Side-chain changes in a nanobody against a Deinococcus DUF7669 protein

The target was a DUF7669 domain-containing protein from Deinococcus: MTCREEILVVARILSRQHADNTFSIQDIVAAMRARGTTHLDTTIRRHVSTQMCVNAAGPEAGKYKDLERVSRGRFRLL

The starting binder was a nanobody (VHH) of 114 residues: QVQLQESGGGLVQAGGSLRLSCAASGSIDSIEDAGWYRQAPGKQREFVAISAGKNILYAGSVKGRFTISRDNAKNTVYLQMNSLEPEDTAVYYCNVQVRRGVYWGQGTQVTVSA

Backbone model:
């Protein structure tokens, strides 16, 4: 499973467990660690905060249109 | 619109088995992901199992005892629950995502007696 694929499955689970359908990067990292992921924490954080996030800053932001930052430290699935 | 009908809940003794079904009807193109969640009184809803594309995941507390499966021809999702324990007592909800939205069932009660 690629880092992006694993993040998406975990994000779906977290979204359906939380009443506001949001999650943090730490929620993602913890859930992936509990599953025994082979991906590094820094790689996971970078994917969530930039490449997969449509409203992130920087040149790599929103490469994939998977997530949206909705408040400080909180994300939701698109 | 999509409607979800859960069935298969009930009362069972510890060590027993139940099979839950979740039949989806209405304007369904295809089910993208499907899962089961449960909520015991006074607790938050917790994840049980998910089938998302080719990936299947379980909560640690049910891994090896529960199996999620799908029958795409019938638009039905199943949860086979074996080796049930009193701690599995909860209302079980199915959840599906189709292209146009995410839908929840009304829940089915599962009660496991010691």
């Amino acid at each position: 499973m690629t880092c992006r694929e694993e993040i998406l499955v975990v994000a779906r689970i977290l979204s359906r467990q939380h009443a506001d359908n949001t999650f943090s990067i730490q929620d993602i990292v913890a859930a992936m660690r509990a599953r025994g992921t082979t991906h590094l924490d820094t790689t996971i954080r970078r994917h969530v905060s930039t490449q997969m996030c449509v409203n992130a800053a920087g040149p790599e932001a929103g490469k994939y249109k998977d997530l949206e930052r909705v408040s400080r430290g909180r994300f939701r699935l698109l | 619109q999509v409607q979800l009908q859960e069935s298969g809940g009930g009362l069972v003794q510890a060590g027993g088995s139940l099979r839950l079904s979740c039949a989806a009807s209405g304007s369904i193109d295809s089910i993208e992901d499907a899962g089961w969640y449960r909520q015991a009184p006074g607790k938050q809803r917790e994840f049980v199992a998910i089938s998302a594309g080719k990936n299947i995941l379980y909560a640690g507390s049910v891994k090896g005892r529960f199996t999620i499966s799908r029958d795409n021809a019938k638009n039905t999702v199943y949860l086979q629950m074996n080796s049930l324990e009193p701690e599995d007592t909860a209302v079980y909800y199915c959840n599906v995502q189709v292209r146009r939205g995410v839908y929840w069932g009304q829940g089915t009660q599962v009660t496991v007696s010691a």

The site was mostly helical, comprising target residues V9, R12, I13, R16, Q17 and R35, with M1 in a loop. Target R16 was surrounded by binder residues D33, Y37, N95, Q97 and W104, while binder F47, I50, N55 and L57 lay along the nonpolar patch formed by target I13, V9 and M1. Numbering runs sequentially along each chain and follows no antibody scheme. Nothing here was measured; every structure and every outcome is a computed prediction.

The first variant combined Q97F and V102Y in CDR3, and predicted affinity fell relative to the starting sequence. Binder Q97 had hydrogen-bonded to target R16, which V102 only grazed. The variant could not be placed reliably on the target, so its contacts are unknown. Phenylalanine cannot replace the amide's hydrogen bond, and two new rings may have crowded the arginine, but neither change was tested alone. The starting sequence remained the working design.

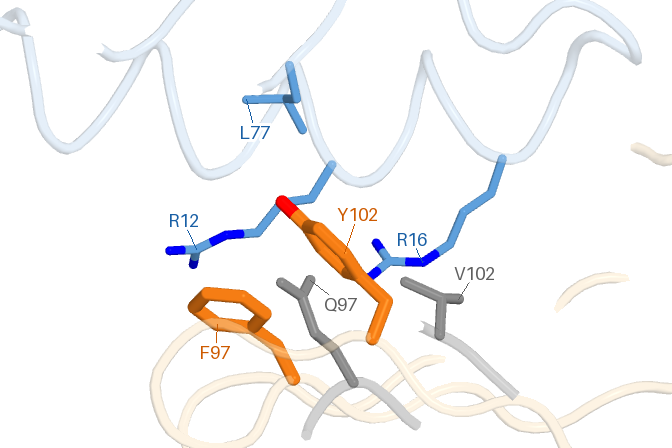
Q97F and V102Y beside target R12, R16 and L77, with old side chains in gray, new ones in orange and target residues in blue. Each close-up shows one of several predicted models, with close polar atoms joined by dashes; only those that persist from model to model count as bonds in the text.

With A52V and N55Y in CDR2, predicted affinity rose. Binder A52 had only brushed target R12, whereas valine packed against both V9 and R12. The tyrosine kept the asparagine's contact with target M1 and also reached E5, adding packing and a hydrogen bond. Elsewhere, binder R45 gained a hydrogen bond to the backbone of target R16. Both larger side chains probably filled unused space, though their shares of the gain cannot be separated. Both were carried into the working design.

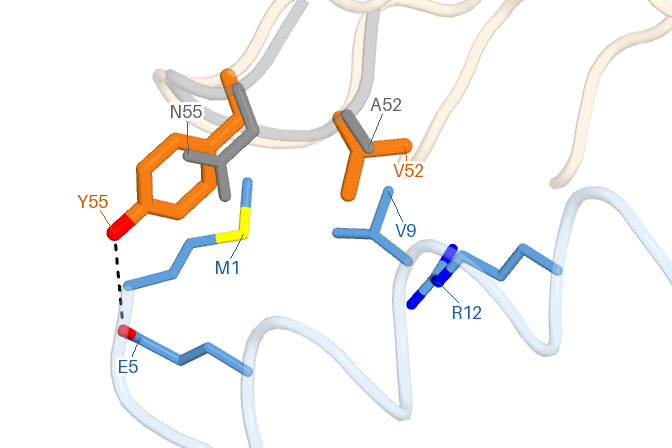
A52V and N55Y with target M1, E5, V9 and R12.

Y55K came next, and predicted affinity fell sharply. The change removed the ring that lay against target M1 and E5, along with its hydrogen bond to E5, and no dependable binding arrangement emerged. Lysine might seem a natural partner for a glutamate, but a flexible, charged chain was apparently a poor substitute for a broad packing surface. The working design kept Y55.

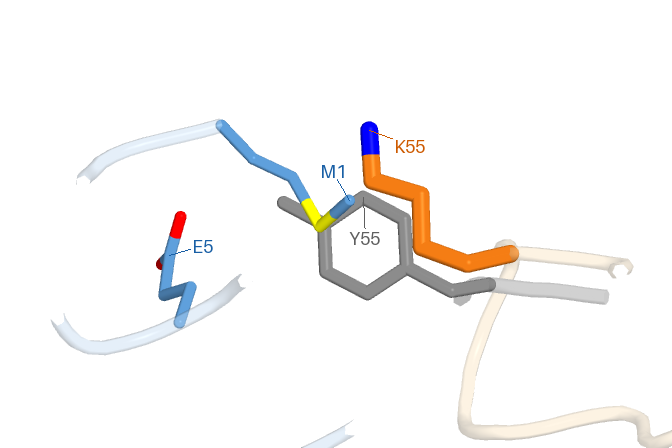
Y55K with target M1 and E5.

Pairing Y55R in CDR2 with Q97E in CDR3 produced a large fall in predicted affinity. Binder Y55 had hydrogen-bonded to target E5, and binder Q97 to target R16, so on paper each change offered a salt bridge. The modelled complex was too uncertain to show either. The lysine result suggests that trading the ring at 55 for a positive charge contributed, while the effect of Q97E remained unresolved. Neither change was kept.

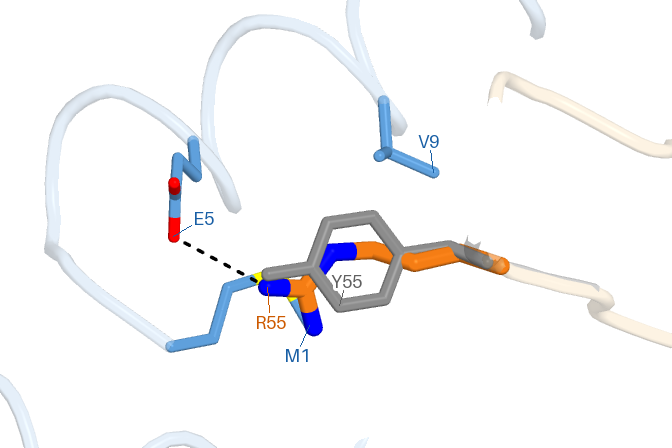
Y55R with target M1, E5 and V9.

D33G in CDR1 was tried with V102A in CDR3, and predicted affinity dropped steeply. In the working design, D33 formed salt bridges with target R12 and R16, and V102 rested against R16. Glycine removed the carboxylate altogether, and alanine offered less surface for packing. The variant had no reliable placement, plausibly because two target arginines had lost their shared countercharge, although the smaller residue at 102 may also have mattered. The pair was set aside.

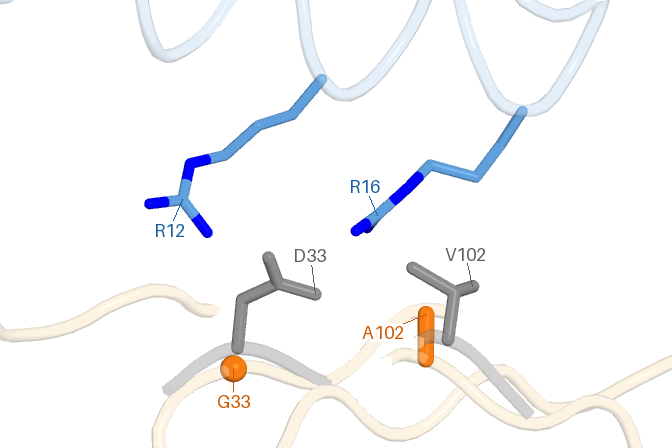
D33G and V102A laid onto the working design's pose, with target R12 and R16.

The variant carrying I50N in CDR2 and V102W in CDR3 showed a large fall in predicted affinity. Binder I50 had made a hydrophobic contact with target I13, and binder V102 had lain against target R16. With no trustworthy complex to inspect, the likely costs are a polar amide facing an isoleucine and a bulky indole in the already busy space around the arginine. The working design was unchanged.

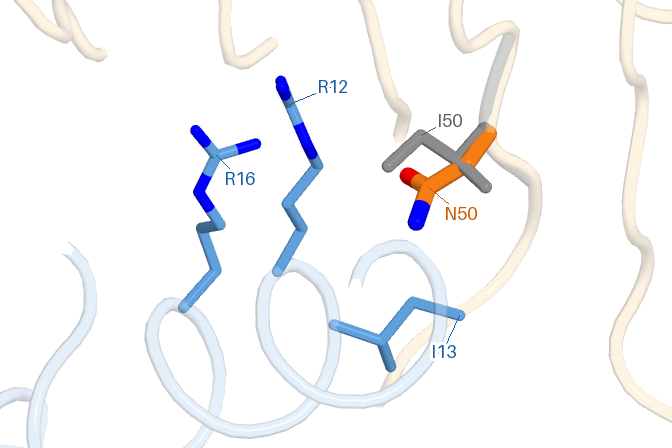
I50N superimposed on the working design's pose, with target R12, I13 and R16.

When N95L and V102F were made together in CDR3, predicted affinity fell a long way. Both original residues had packed against target R16, and N95 had also hydrogen-bonded to it. Leucine is close to asparagine in size but cannot accept that bond, and phenylalanine needs more room than valine. Either could have disturbed the arginine's surroundings, but the binder's position was too uncertain to tell. Both changes were dropped.

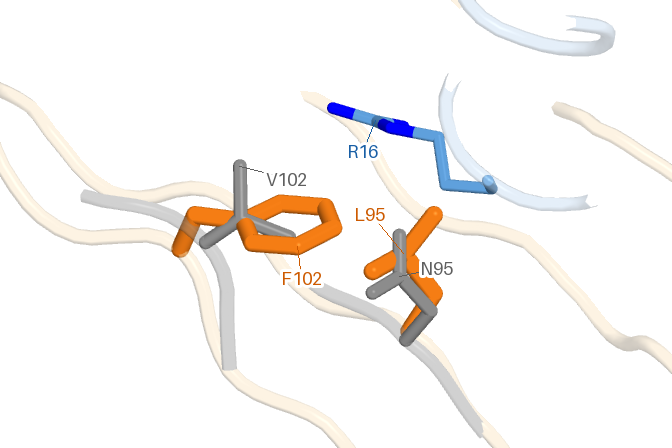
N95L and V102F laid onto the working design's pose, with target R16.

The single CDR2 change V52D sent predicted affinity sharply down. Valine had been in contact with target V9 and R12, and the aspartate variant gave no convincing complex. Although an acid could in principle pair with that arginine, it would also sit beside the target's nonpolar V9, where shedding water from a charged group is costly. The position seemed to favor nonpolar packing, and V52 stayed.

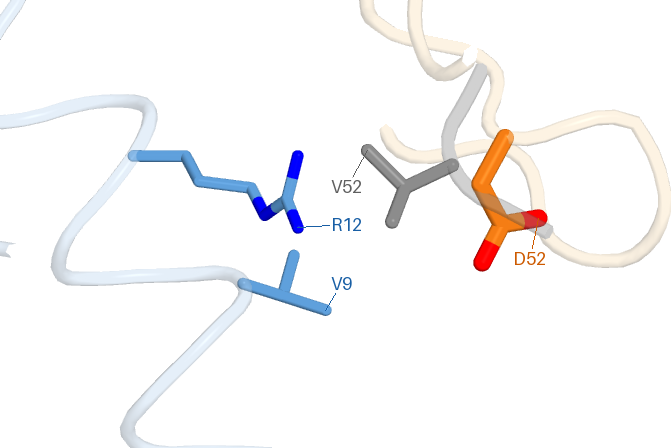
V52D overlaid on the working design's pose, with target V9 and R12.

After L57Y, also in CDR2, predicted affinity fell. Leucine had packed against target V9 and R35, and tyrosine kept both contacts while adding one with M1. The contacts therefore do not explain the loss. One possibility is that the hydroxyl was partly buried without a hydrogen-bonding partner. The working design retained leucine.

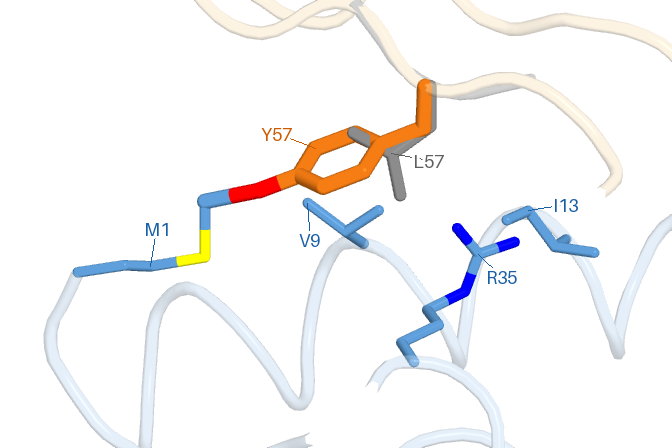
L57Y with target M1, V9, I13 and R35.

G101R in CDR3 brought a large rise in predicted affinity. Neither the glycine nor the arginine touched the target consistently, and the contact differences appeared in the framework. Binder Y37 gained a hydrogen bond to the backbone of target I13, and binder F47 exchanged its packing against target Q17 for a hydrogen bond from its own backbone to that residue. Replacing a flexible glycine may have restrained CDR3 and adjusted how the nanobody sat, but the contacts offer no direct explanation. R101 became part of the working design.

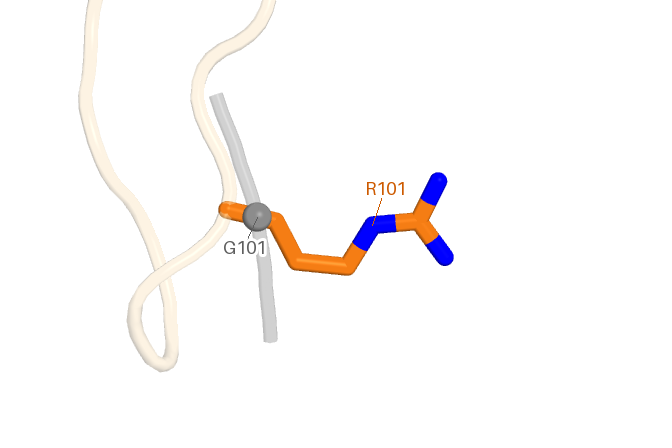
G101R, with no target residue near enough to be drawn.

D33Q in CDR1 and N95W in CDR3 were then combined, and predicted affinity fell far below that of the new working design. Binder D33 had bridged target R12 and R16, with N95 supplying a further hydrogen bond to R16. Glutamine is polar but uncharged, and tryptophan is much larger than asparagine and lacks its acceptor oxygen. No reliable complex was obtained, perhaps because the same arginine lost two partners at once. The variant was discarded.

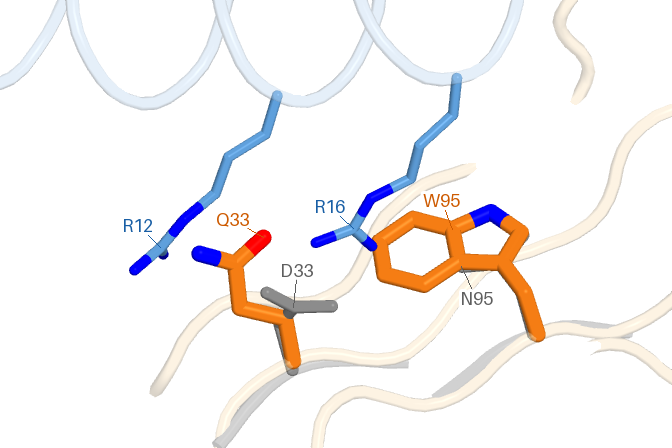
D33Q and N95W laid onto the working design's pose, with target R12 and R16.

For D33S in CDR1 with I50Y in CDR2, the fall in predicted affinity was again large. Serine is too short and neutral to reproduce the aspartate's salt bridges to target R12 and R16. Tyrosine put a long, flat side chain where a compact, branched one had met target I13. The variant's placement was unresolved, leaving lost charge and poor fit as possible causes. Neither change went forward.

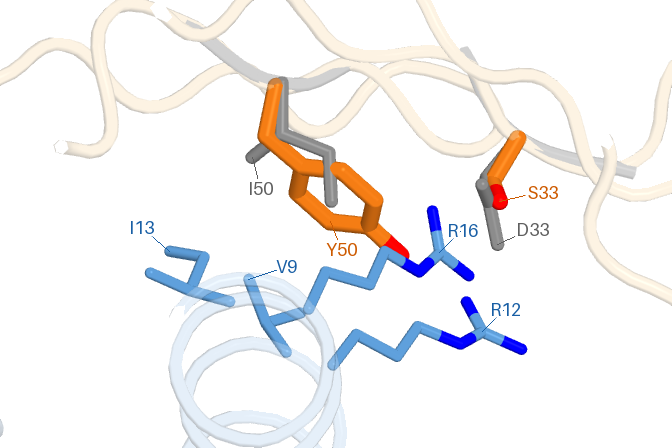
D33S and I50Y superimposed on the working design's pose, with target V9, R12, I13 and R16.

Y55W and L57F were made together in CDR2, and predicted affinity rose. Tryptophan gave up the tyrosine's packing and hydrogen bond with target E5, lying instead against M1 and V9. Phenylalanine kept the leucine's contacts with target V9 and R35 and extended to M1, E6 and I13. Broader coverage of the nonpolar patch probably outweighed the lost bond. The contrast with L57Y would fit a penalty for the hydroxyl at 57, but position 55 also differed, so neither ring can take the credit alone. The working design took both changes.

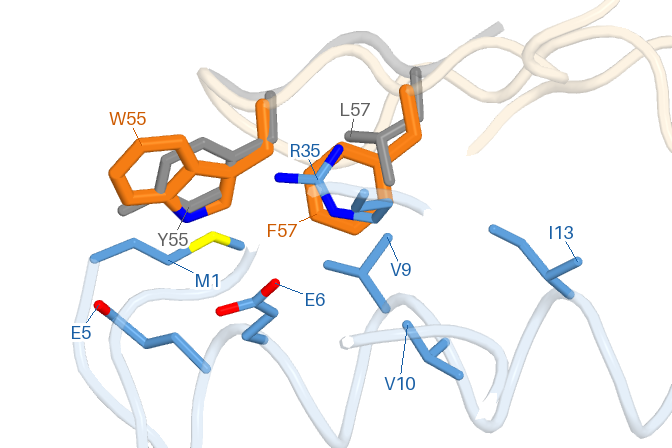
Y55W and L57F with target M1, E5, E6, V9, V10, I13 and R35.

With N95Y and R100S in CDR3, predicted affinity fell. Tyrosine packed against target R16 but lacked the hydrogen bond that asparagine had made. In the working design, R100 hydrogen-bonded to the backbone of target L78, the last residue of the chain, whereas serine made no lasting contact. Further away, binder Y37 lost its packing with target I13, binder V52 its packing with target V9, and binder F47 its backbone hydrogen bond to target Q17. That spread suggests a shift in the seating of the whole nanobody. The pair was not adopted.

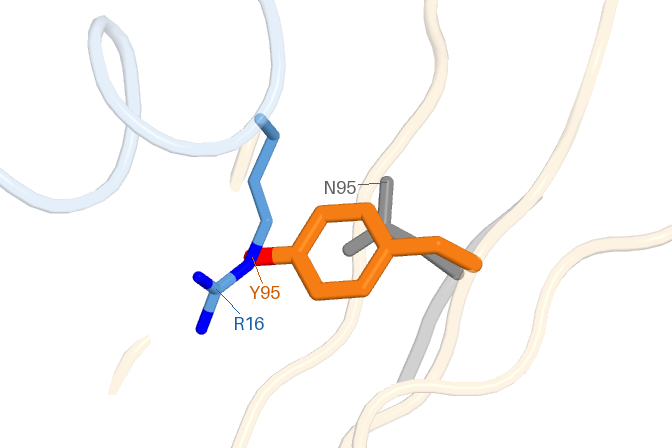
N95Y with target R16.

N95R on its own caused a steep fall in predicted affinity. Asparagine had hydrogen-bonded to target R16, and the arginine variant could not be positioned with any certainty. The change replaced a small hydrogen-bond acceptor with a long, positive donor next to another arginine, so both repulsion and crowding are plausible. The working design kept N95.

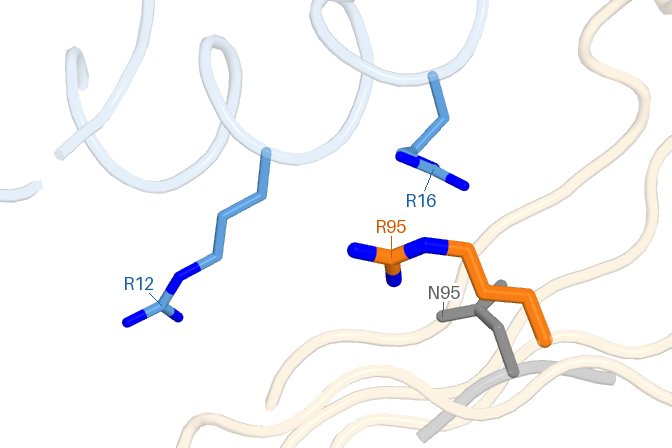
N95R with target R12 and R16.

Combining D33Q in CDR1 with I50W in CDR2 lowered predicted affinity greatly. Binder D33 had paired with target R12 and R16, and I50 by now packed against both R12 and I13. No credible binding arrangement was found. Glutamine removed the negative charge, and the indole may have been too large for the space beside the helix, but their effects could not be told apart. Both original residues stayed.

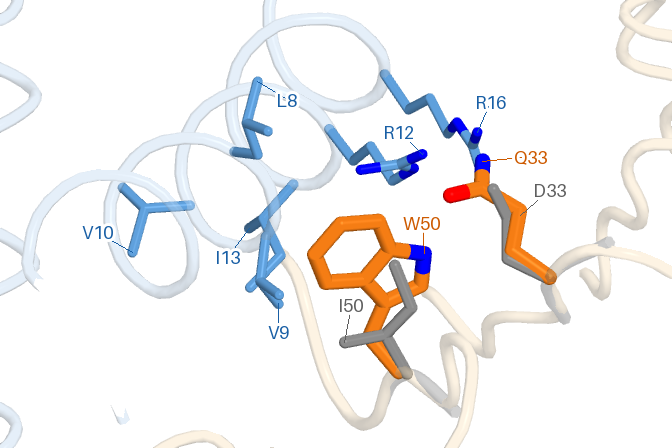
D33Q and I50W overlaid on the working design's pose, with target L8, V9, V10, R12, I13 and R16.

D33N in CDR1 was paired with R100L in CDR3, and predicted affinity fell heavily. Asparagine nearly matches aspartate in shape but cannot form its salt bridges to target R12 and R16. A leucine side chain likewise cannot donate the arginine's hydrogen bond to the backbone of target L78. This variant had no dependable placement, whereas the earlier one containing R100S had retained one, which points toward the charge at 33 without proving it. The working design was left as it was.

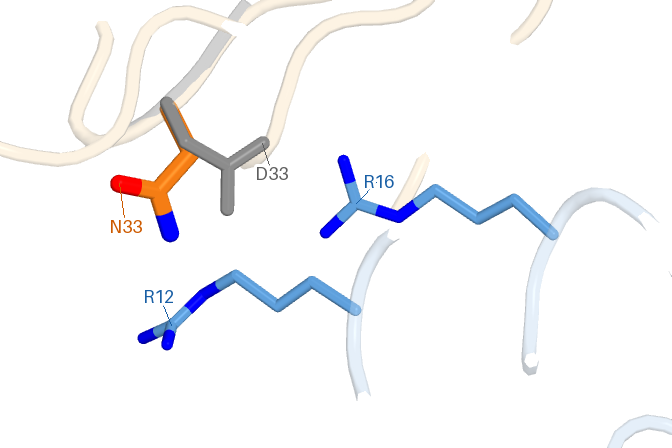
D33N laid onto the working design's pose, with target R12 and R16.

The best design overall carried A52V, N55W, L57F and G101R. Its predicted affinity was far above that of the starting nanobody, and its interface was modelled with confidence.

Its sequence was: QVQLQESGGGLVQAGGSLRLSCAASGSIDSIEDAGWYRQAPGKQREFVAISVGKWIFYAGSVKGRFTISRDNAKNTVYLQMNSLEPEDTAVYYCNVQVRRRVYWGQGTQVTVSA

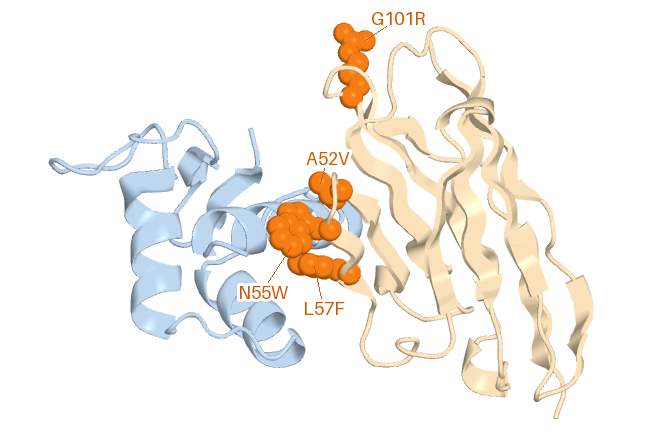
The whole final complex, with the target in pale blue, the binder in pale orange and the side chains that differ from the start as orange spheres.

The predictions favored a binder that met the target's arginines with charge and hydrogen bonds. Binder D33 paired with both R12 and R16, while the amides of N95 and Q97 hydrogen-bonded to R16 and binder Y37, V102 and W104 packed around it. Every variant lacking the acid at 33 fell sharply in predicted affinity, although each carried a second change. Binder Y37, R45 and R100 added hydrogen bonds to the target backbone. Arginine was strongly preferred to glycine at binder position 101, apparently through an indirect effect.

Over target M1, V9 and I13, the predictions favored nonpolar coverage, with binder F47 alongside compact, branched residues at 50 and 52 and the aromatic pair W55 and F57. Single changes argued against an acid at 52, lysine at 55, tyrosine at 57 and arginine at 95. Paired changes argued, less directly, against polar or aromatic residues at 50, against replacing the amides at 95 and 97, and against large rings at 102. Giving up packing to place an opposite charge near target E5 or R12 lowered predicted affinity each time it was tried.